The surface this nanobody covers is a mostly helical patch, with a short stretch of loop, on a DUF3077 domain-containing protein from Pseudomonas. It mixes hydrophobic side chains with polar and charged ones.

The target's sequence is: MATTSQANALSDARVEISRIADSLSEQILDQQIAYAAGYIRCAQDHMLITVDHWKALTDEIEAENHSWRSRHAGQPK

The starting nanobody's sequence is: DVQLVESGGGLVQPGGSLRLSCAASGFTFSDSIMGWFRQAPGKEREFIGAISASGGITFYAISEKGRFTISRDNSKNTLYLQMNSLRPEDTAVYYCAKLRSSGGNVLDAVDYWGQGTLVTVSS

Here is the predicted structure of the unmutated complex.
């Protein structure tokens, strides 16, 4: 298991990532992705996550982005 | 076939700057996380940093201390590495890399390597 501080940072980042799916528009989607990216950058800058954690979280963000856009294909922006 | 072709390497004096380019083909560039690595003579390949498919999420190895900037232009299928304040210890072959969406660690996630471009920092 990760340390308590790493576990908290990973959990916080994943909360922001989980909110991507609930975005009501493409504009909100982009904003929520930016929030999640901000958590990751902050966690990295404070040495709370490794590059492997960063890769995993980034893969999760891209998967949510792709899933959201697939579900909303053909919809007006 | 996947191809990653680095360019922009060369001889540069200490304190100088270089911008490396990596032209990508044979895959959907805009769907891939991309990374930069380097390998100095006699050393293991070292991770420099990576950038998300959209370009909005970047990671940099601490050893670079803010001197390097990774960017991409998905309309040109091109990955970039801007290197500033170059030092002799930055002398290495620089590789761009395509990372797969799944994998344990960064090195194990590399799908394809470029051929490399040599950067020499010397007086």
């Amino acid at each position: 298991m990760a340390t308590t501080s790493q576990a908290n940072a990973l959990s916080d980042a994943r909360v922001e990532i989980s909110r991507i799916a609930d975005s009501l528009s493409e504009q909100i989607l982009d904003q929520q992705i930016a929030y999640a990216a901000g958590y990751i950058r902050c966690a990295q800058d404070h040495m709370l996550i490794t590059v492997d954690h960063w890769k995993a979280l980034t893969d999760e963000i891209e998967a949510e982005n792709h899933s959201w856009r697939s579900r909303h294909a053909g919809q007006p922006k | 076939d996947v191809q990653l072709v680095e360019s922009g390497g060369g001889l540069v004096q200490p304190g100088g700057s270089l911008r490396l380019s990596c032209a990508a083909s044979g895959f959907t560039f805009s769907d891939s996380i991309m990374g930069w690595f380097r390998q100095a003579p006699g050393k293991e390949r070292e991770f420099i940093g990576a950038i998300s498919a959209s370009g909005g999420i970047t990671f940099y190895a601490i050893s670079e201390k803010g001197r390097f900037t990774i960017s991409r232009d998905n309309s040109k299928n091109t990955l970039y590495l801007q290197m500033n304040s170059l030092r002799p210890e930055d002398t290495a072959v620089y590789y761009c890399a395509k990372l797969r969406s799944s994998g344990g660690n960064v090195l194990d996630a590399v799908d394809y390597w470029g051929q490399g471009t040599l950067v020499t920092v010397s007086s």

None of these binders has been made or tested, so structures and outcomes alike are computed. Residues are numbered sequentially along each chain, not by an antibody scheme. Every substitution is in the binder, and each mutant is built on the best design so far, initially the starting nanobody, which has no reliably predicted position on the target.

If you tried A50K and S101V, what would you anticipate for binding?

A predicted decline. The mutant adds a long, positive side chain to CDR2 and swaps a hydroxyl for a branched hydrocarbon in CDR3. Neither it nor the starting design docks convincingly, so contacts cannot explain the loss.

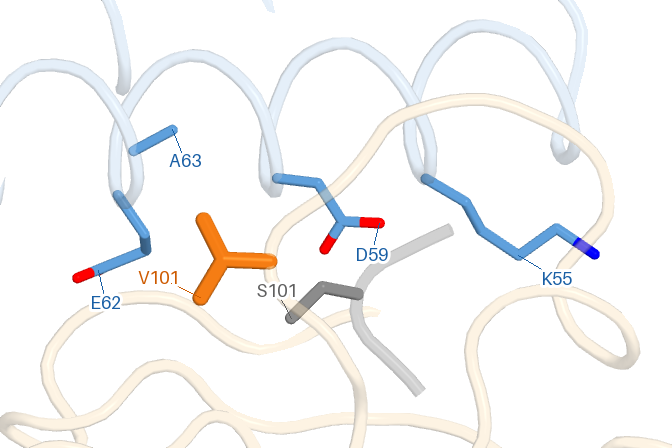
S101V near target K55, D59, E62 and A63, with the old side chain gray, the new one orange and target residues blue. Dashes in these pictures mark polar contacts in a single prediction; the description keeps to bonds found in a majority of the models.

Do I33A, I57N and N105S bring about stronger predicted binding?

No, it weakens. Hydrophobic isoleucines disappear from CDR1 and CDR2, and a polar CDR3 residue shrinks. There may be less nonpolar surface to bury, but with the binder's placement still uncertain, that is a guess.

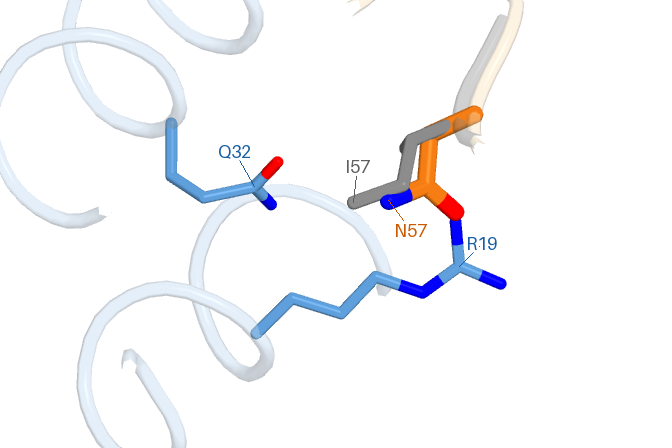
I57N with target R19 and Q32, the old binder overlaid on the new pose.

How do D31S, A53S and G103S alter recognition of the target?

Modelled recognition worsens. Each CDR gains a serine, removing a charge at 31, adding a hydroxyl at 53 and restricting the backbone at 103. No dependable binding mode emerges to show which change matters.

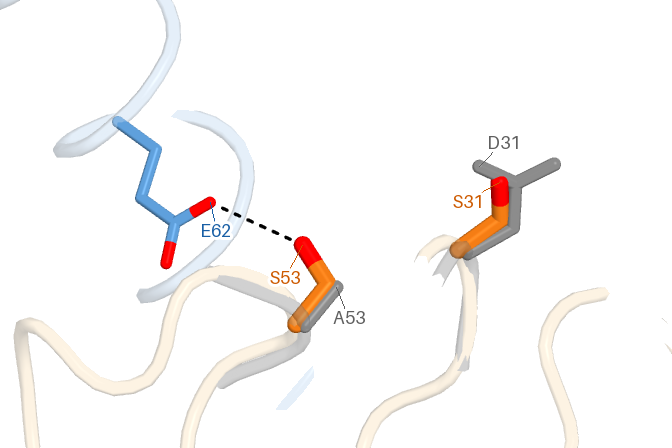
A53S and D31S with target E62, the old binder overlaid on the new pose.

Would D31Q with I57Y count as affinity maturation?

No, the pair erodes predicted affinity. A neutral amide replaces an acid in CDR1, and an aromatic ring replaces isoleucine in CDR2. The complex remains too uncertain to interpret, and the starting design stays.

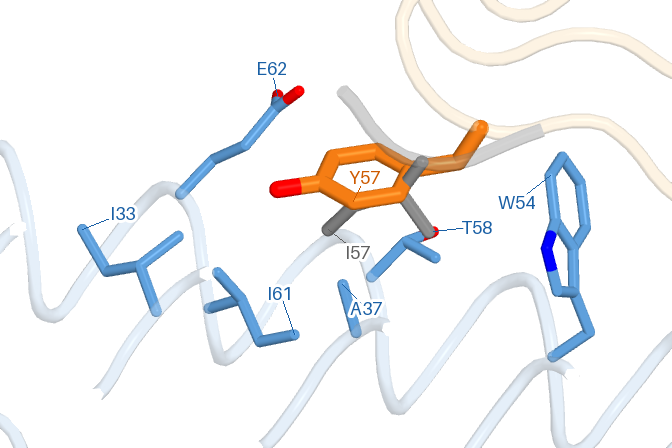
I57Y among target I33, A37, W54, T58, I61 and E62.

Is the mutant with A53S and A109S expected to bind more poorly than the best design so far?

No, it is predicted to bind more strongly, and both substitutions are kept. The binder now takes up a defined position. Its S53, in CDR2, hydrogen-bonds to target E62 through both side-chain and backbone interactions, while its S109, in CDR3, only grazes target K55.

A hydroxyl can donate a hydrogen bond to a carboxylate, which alanine's methyl cannot, so S53 is the tempting explanation. Yet A53S also appears in the losing mutant with D31S and G103S, so it cannot take sole credit.

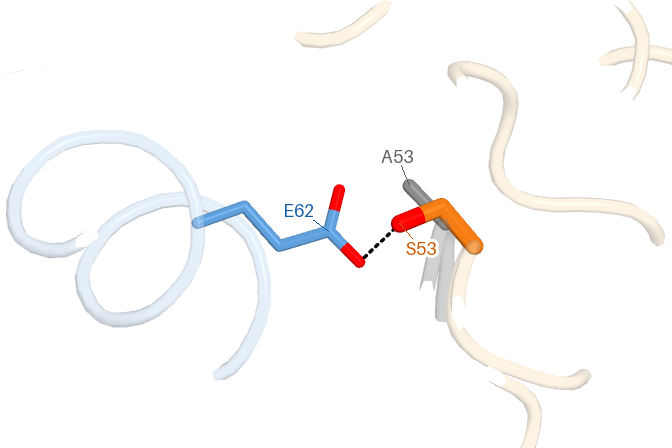
A53S beside target E62.

Will the target be bound less tightly after I33A and S109A?

Yes, less tightly, according to the prediction. Binder I33 in CDR1 lies against target W54, K55, T58 and E62, a span that alanine is probably too short to fill. The defined placement is lost, although undoing the serine at 109, with its light touch on target K55, may share the blame.

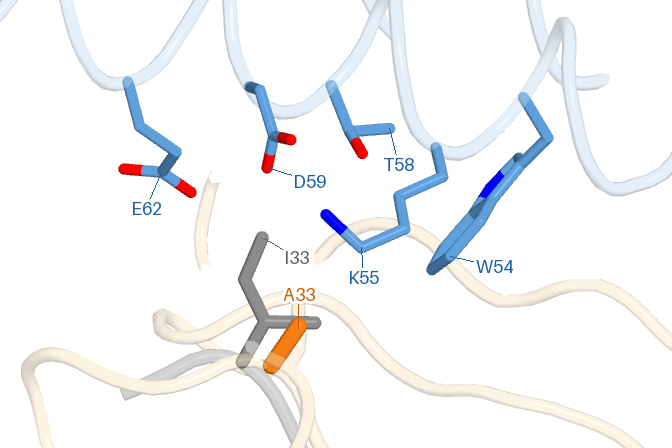
I33A facing target W54, K55, T58, D59 and E62.

What would you expect from trying S53L, G103R and G104Y?

A large decline in predicted binding, with no trustworthy docking left. Leucine has no hydroxyl to continue the side-chain bond from binder S53 to target E62. The CDR3 glycines only skim the target, 103 at D59 and 104 at D52 and K55, and large replacements could crowd that surface or reshape the loop.

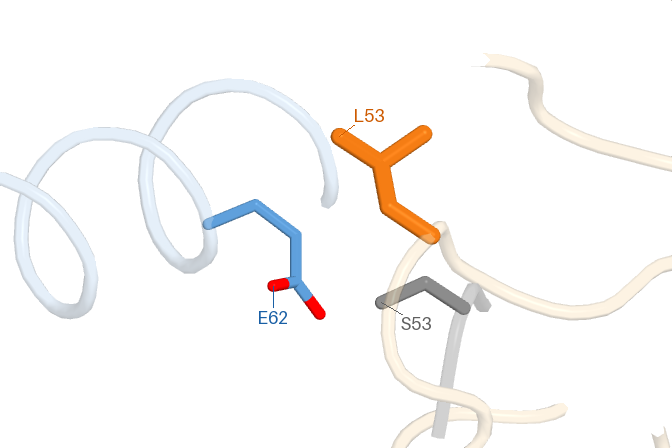
S53L beside target E62.

Do S101Y and V106Y strengthen binding over the best design so far?

No, computed binding weakens sharply, and the binder's position becomes uncertain. Its V106 in CDR3 nestles against target V51 and K55 and makes a backbone hydrogen bond to D52, while its S101 brushes target K55 and D59. A tyrosine at 106 may be too bulky to keep that close approach, though either ring could be responsible.

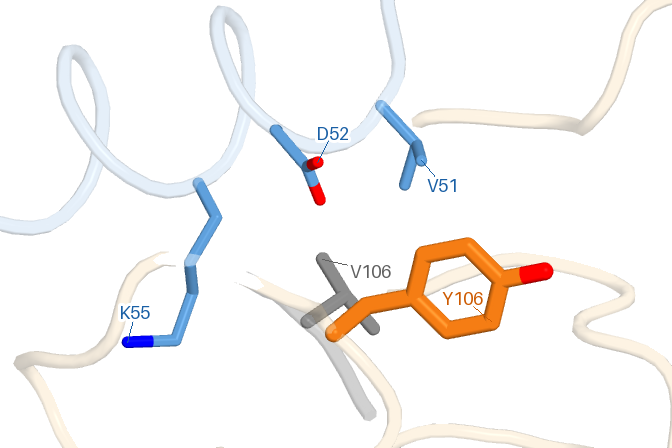
V106Y with target V51, D52 and K55, the mutant overlaid on the earlier design's pose.

How does recognition change with S101T and S109N?

It worsens in the prediction. Both CDR3 serines sit at the fringe of the interface near target K55, with 101 also near D59. The replacements are polar and only a little larger, yet the binder no longer docks reliably. Such faint contacts do not explain the result.

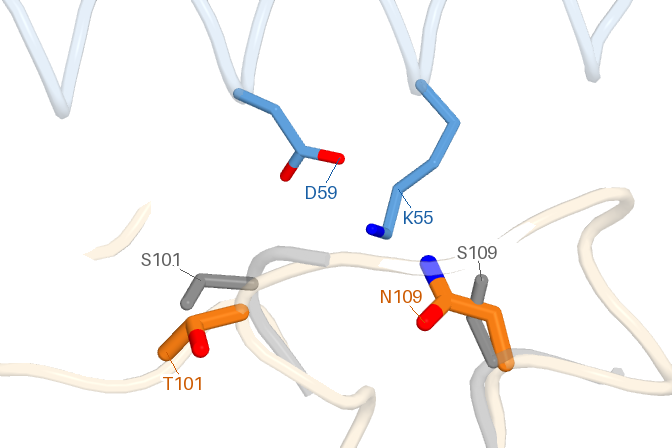
S101T and S109N with target K55 and D59, the mutant overlaid on the earlier design's pose.

Would I57L with N105T be an affinity-maturing change?

Yes, predicted affinity rises greatly, and this becomes the best design so far. In CDR2, isoleucine 57 already contacts target A37, W54 and I61, and leucine keeps these while also reaching I40. The two side chains are isomers, so the better fit presumably comes from shape, as leucine branches farther from the backbone.

In CDR3, asparagine 105 scarcely meets target D52, whereas the compact, branched threonine rests against it. Both positions gain contact, so either or both may drive the improvement.

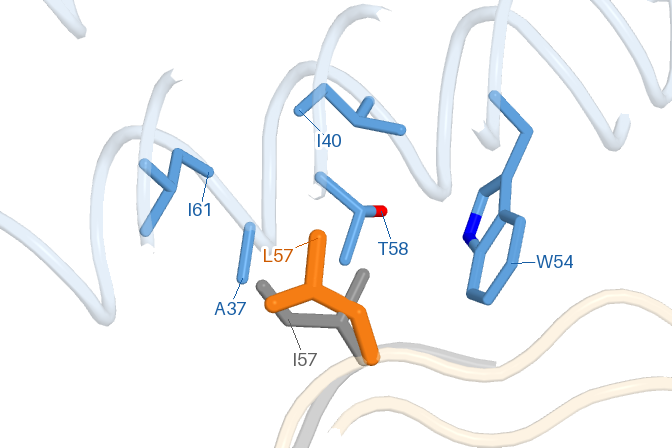
I57L among target A37, I40, W54, T58 and I61.

Does the mutant with T58S, R100H and S109G bind more poorly than the best design so far?

Yes, far more poorly in the prediction, and without a clear placement. Binder T58 in CDR2 makes backbone hydrogen bonds to target Q44 and W54, and binder R100 in CDR3 does so to K55. Side chains help position a backbone, so replacing them could disturb these bonds. Glycine at 109, where serine just reaches target K55, may also loosen CDR3.

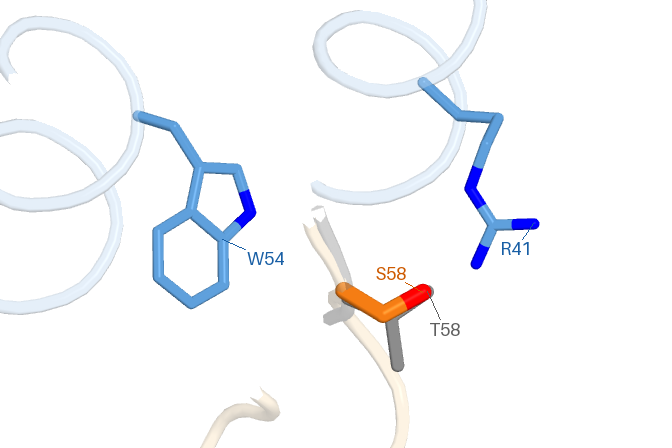
Binder T58S with target R41 and W54.

Will A50W and V106Y loosen the hold on the target?

Yes, the modelled hold is much looser, and no credible binding mode remains. Binder A50 sits against target W54, probably leaving little room for a second tryptophan. Tyrosine again replaces the valine that fits against target V51 and K55. Crowding is plausible at both sites, but neither is tested alone.

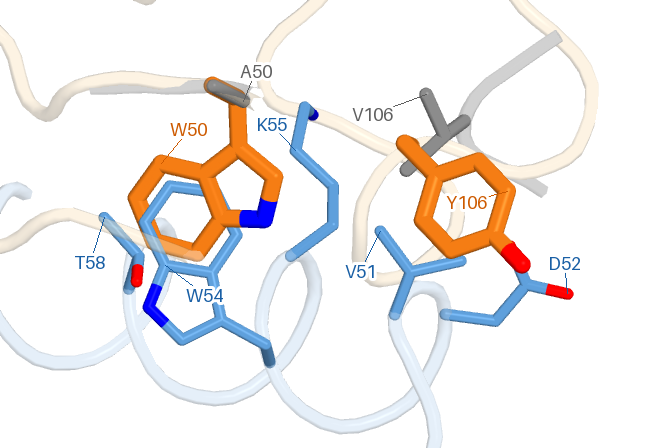
V106Y and A50W with target V51, D52, W54, K55 and T58, the mutant overlaid on the earlier design's pose.

If you tried S53I and L57N, what outcome would you anticipate?

A steep decline in predicted binding, along with loss of the defined complex. Both CDR2 substitutions appear to mismatch their surroundings. Isoleucine offers hydrocarbon where serine hydrogen-bonds to target E62, and asparagine brings a polar amide to the hydrophobic patch of target A37, I40, W54 and I61.

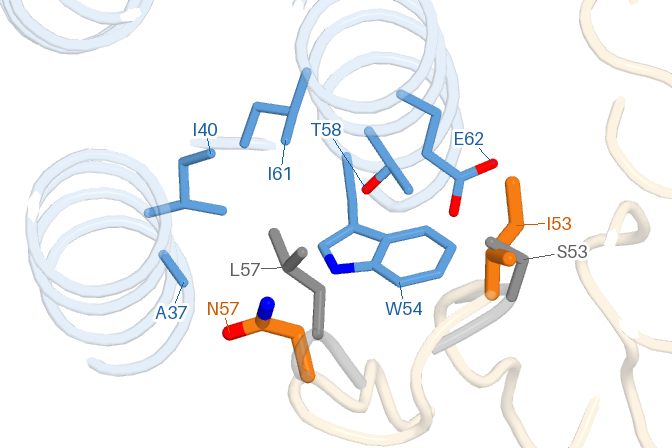
L57N and S53I with target A37, I40, W54, I61 and E62, the mutant overlaid on the earlier design's pose.

Do R100Q and S102W produce stronger binding?

No, predicted binding is much weaker, although the local contacts survive. Binder position 100 keeps its backbone hydrogen bond to target K55, and 102 still grazes K55 and D59. The losses lie elsewhere, as binder I62 in the framework parts from target M47, and binder L99 from target K55. This suggests that changing CDR3 shifts how the whole nanobody sits.

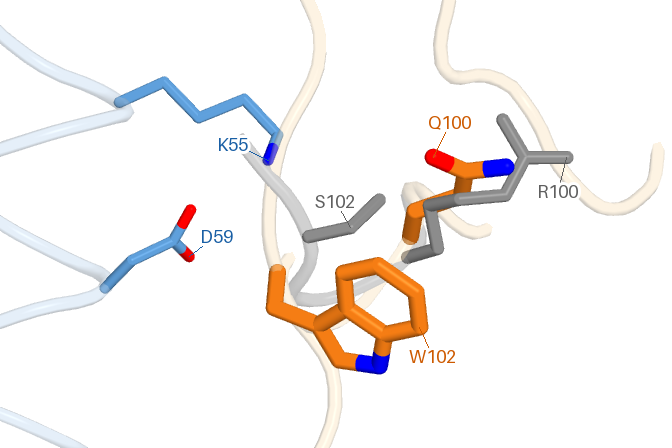
S102W and R100Q near target K55 and D59.

How do I51W, S101F and G103D affect recognition?

Predicted recognition worsens greatly, and the docking becomes unreliable. Binder I51 in CDR2 has only marginal contact with target W54, as does binder S101 with K55 and D59, while G103 has no lasting partner. These contacts explain little, though the new rings could distort the loops and target D59 could repel the aspartate.

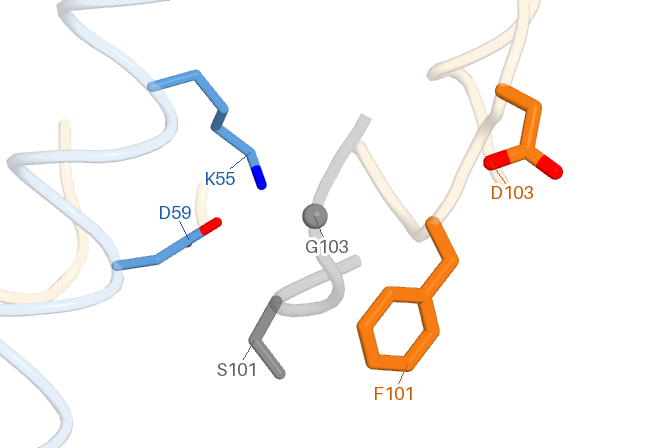
S101F and G103D with target K55 and D59, the mutant overlaid on the earlier design's pose.

Would G56V, V106I and L107Y together mature affinity?

Yes, computed affinity improves, and all three are carried forward. Isoleucine 106 preserves valine's packing against target V51 and K55 and its backbone hydrogen bond to D52, perhaps filling the space better with its extra carbon. Binder position 56 in CDR2 still only brushes target A37, and 107 in CDR3 has no persistent contact before or after. With the partners unchanged, the source of the gain is unclear.

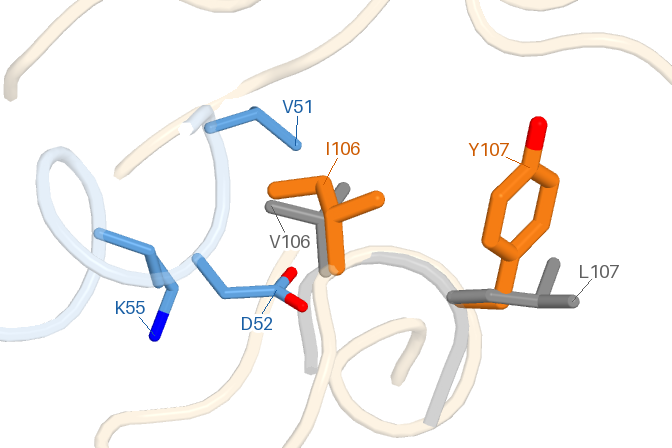
V106I and L107Y near target V51, D52 and K55.

Is binding poorer with I33V, R100K and S101W than in the best design so far?

Yes, it is predicted to be far poorer. The shorter valine at 33 keeps target W54 but loses K55, T58 and E62. Lysine at 100 preserves the charge but not the backbone bond to target K55.

Tryptophan 101 does gain packing against target V51 and K55. However, binder L99 and I106 lose theirs against K55, and binder S53 loses its backbone bond to E62. The new contact may come at the expense of established ones.

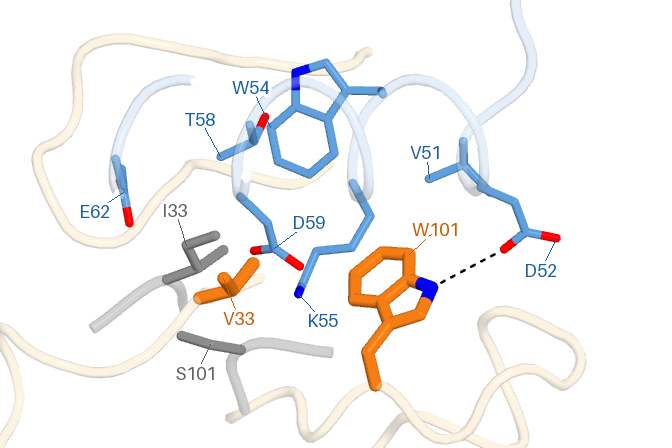
I33V and S101W with target V51, W54, K55, T58 and E62.

Will the target be held less tightly after L57I, G103S and T105S?

Yes, much less tightly in the prediction. Returning to isoleucine at 57 gives up target I40, and serine at 105, lacking threonine's methyl, hardly reaches target D52. Position 103 also loses a faint contact with target D59. The result mirrors the gain from I57L and N105T, which supports their value without separating their contributions.

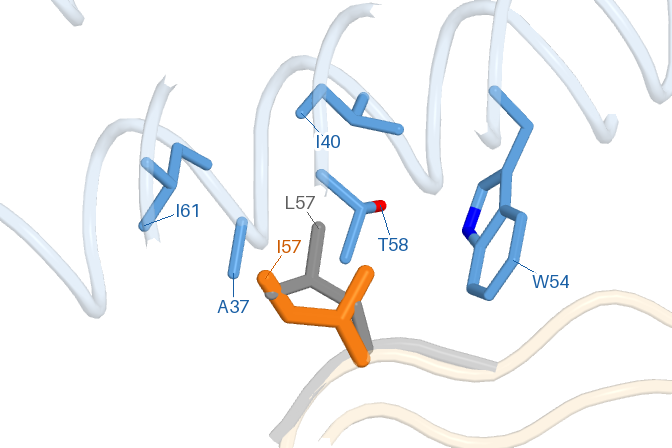
L57I among target A37, I40, W54, T58 and I61.

Which design comes out best overall?

It is the one carrying A53S, G56V, I57L, N105T, V106I, L107Y and A109S. Its predicted binding is far better than that of the starting nanobody, and its interface is modelled with confidence.

Its sequence is: DVQLVESGGGLVQPGGSLRLSCAASGFTFSDSIMGWFRQAPGKEREFIGAISSSGVLTFYAISEKGRFTISRDNSKNTLYLQMNSLRPEDTAVYYCAKLRSSGGTIYDSVDYWGQGTLVTVSS

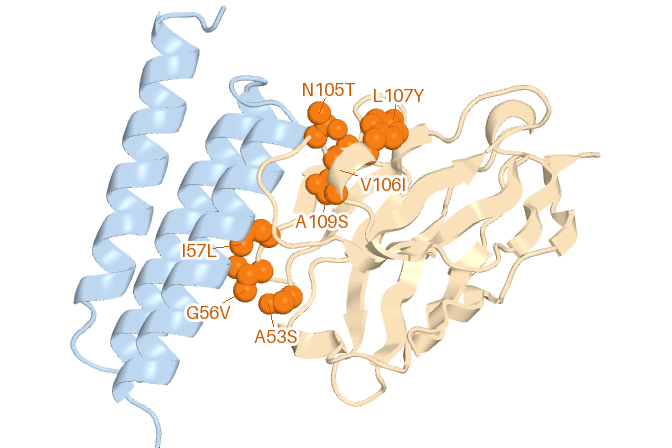
The final complex, with the target pale blue, the binder pale orange and the side chains that differ from the start as orange spheres.

What does this target want from a binder?

The predictions favor closely fitted hydrophobic cover around target W54. The binder supplies it with isoleucine at 33, a small alanine at 50, phenylalanine at 59 and a leucine at 57 that extends to target I40. Framework residues F47 and I62 continue the cover onto target V51 and M47, respectively, though they and F59 are never varied here.

They also favor a small hydrogen-bond donor at binder position 53 facing target E62, threonine at 105 against target D52, and a branched aliphatic residue at 106 against target V51 and K55. Binder L99 adds packing on K55, and backbone hydrogen bonds at binder T58, R100, S102 and I106 complete the interface.

The predictions disfavor shortening binder position 33 or 105, making 53 hydrophobic or 57 polar, placing large aromatics at 50 or 106, and replacing R100 or S101. Because every mutant combines substitutions, these preferences are inferred from patterns across mutants, and none is established for a single position alone.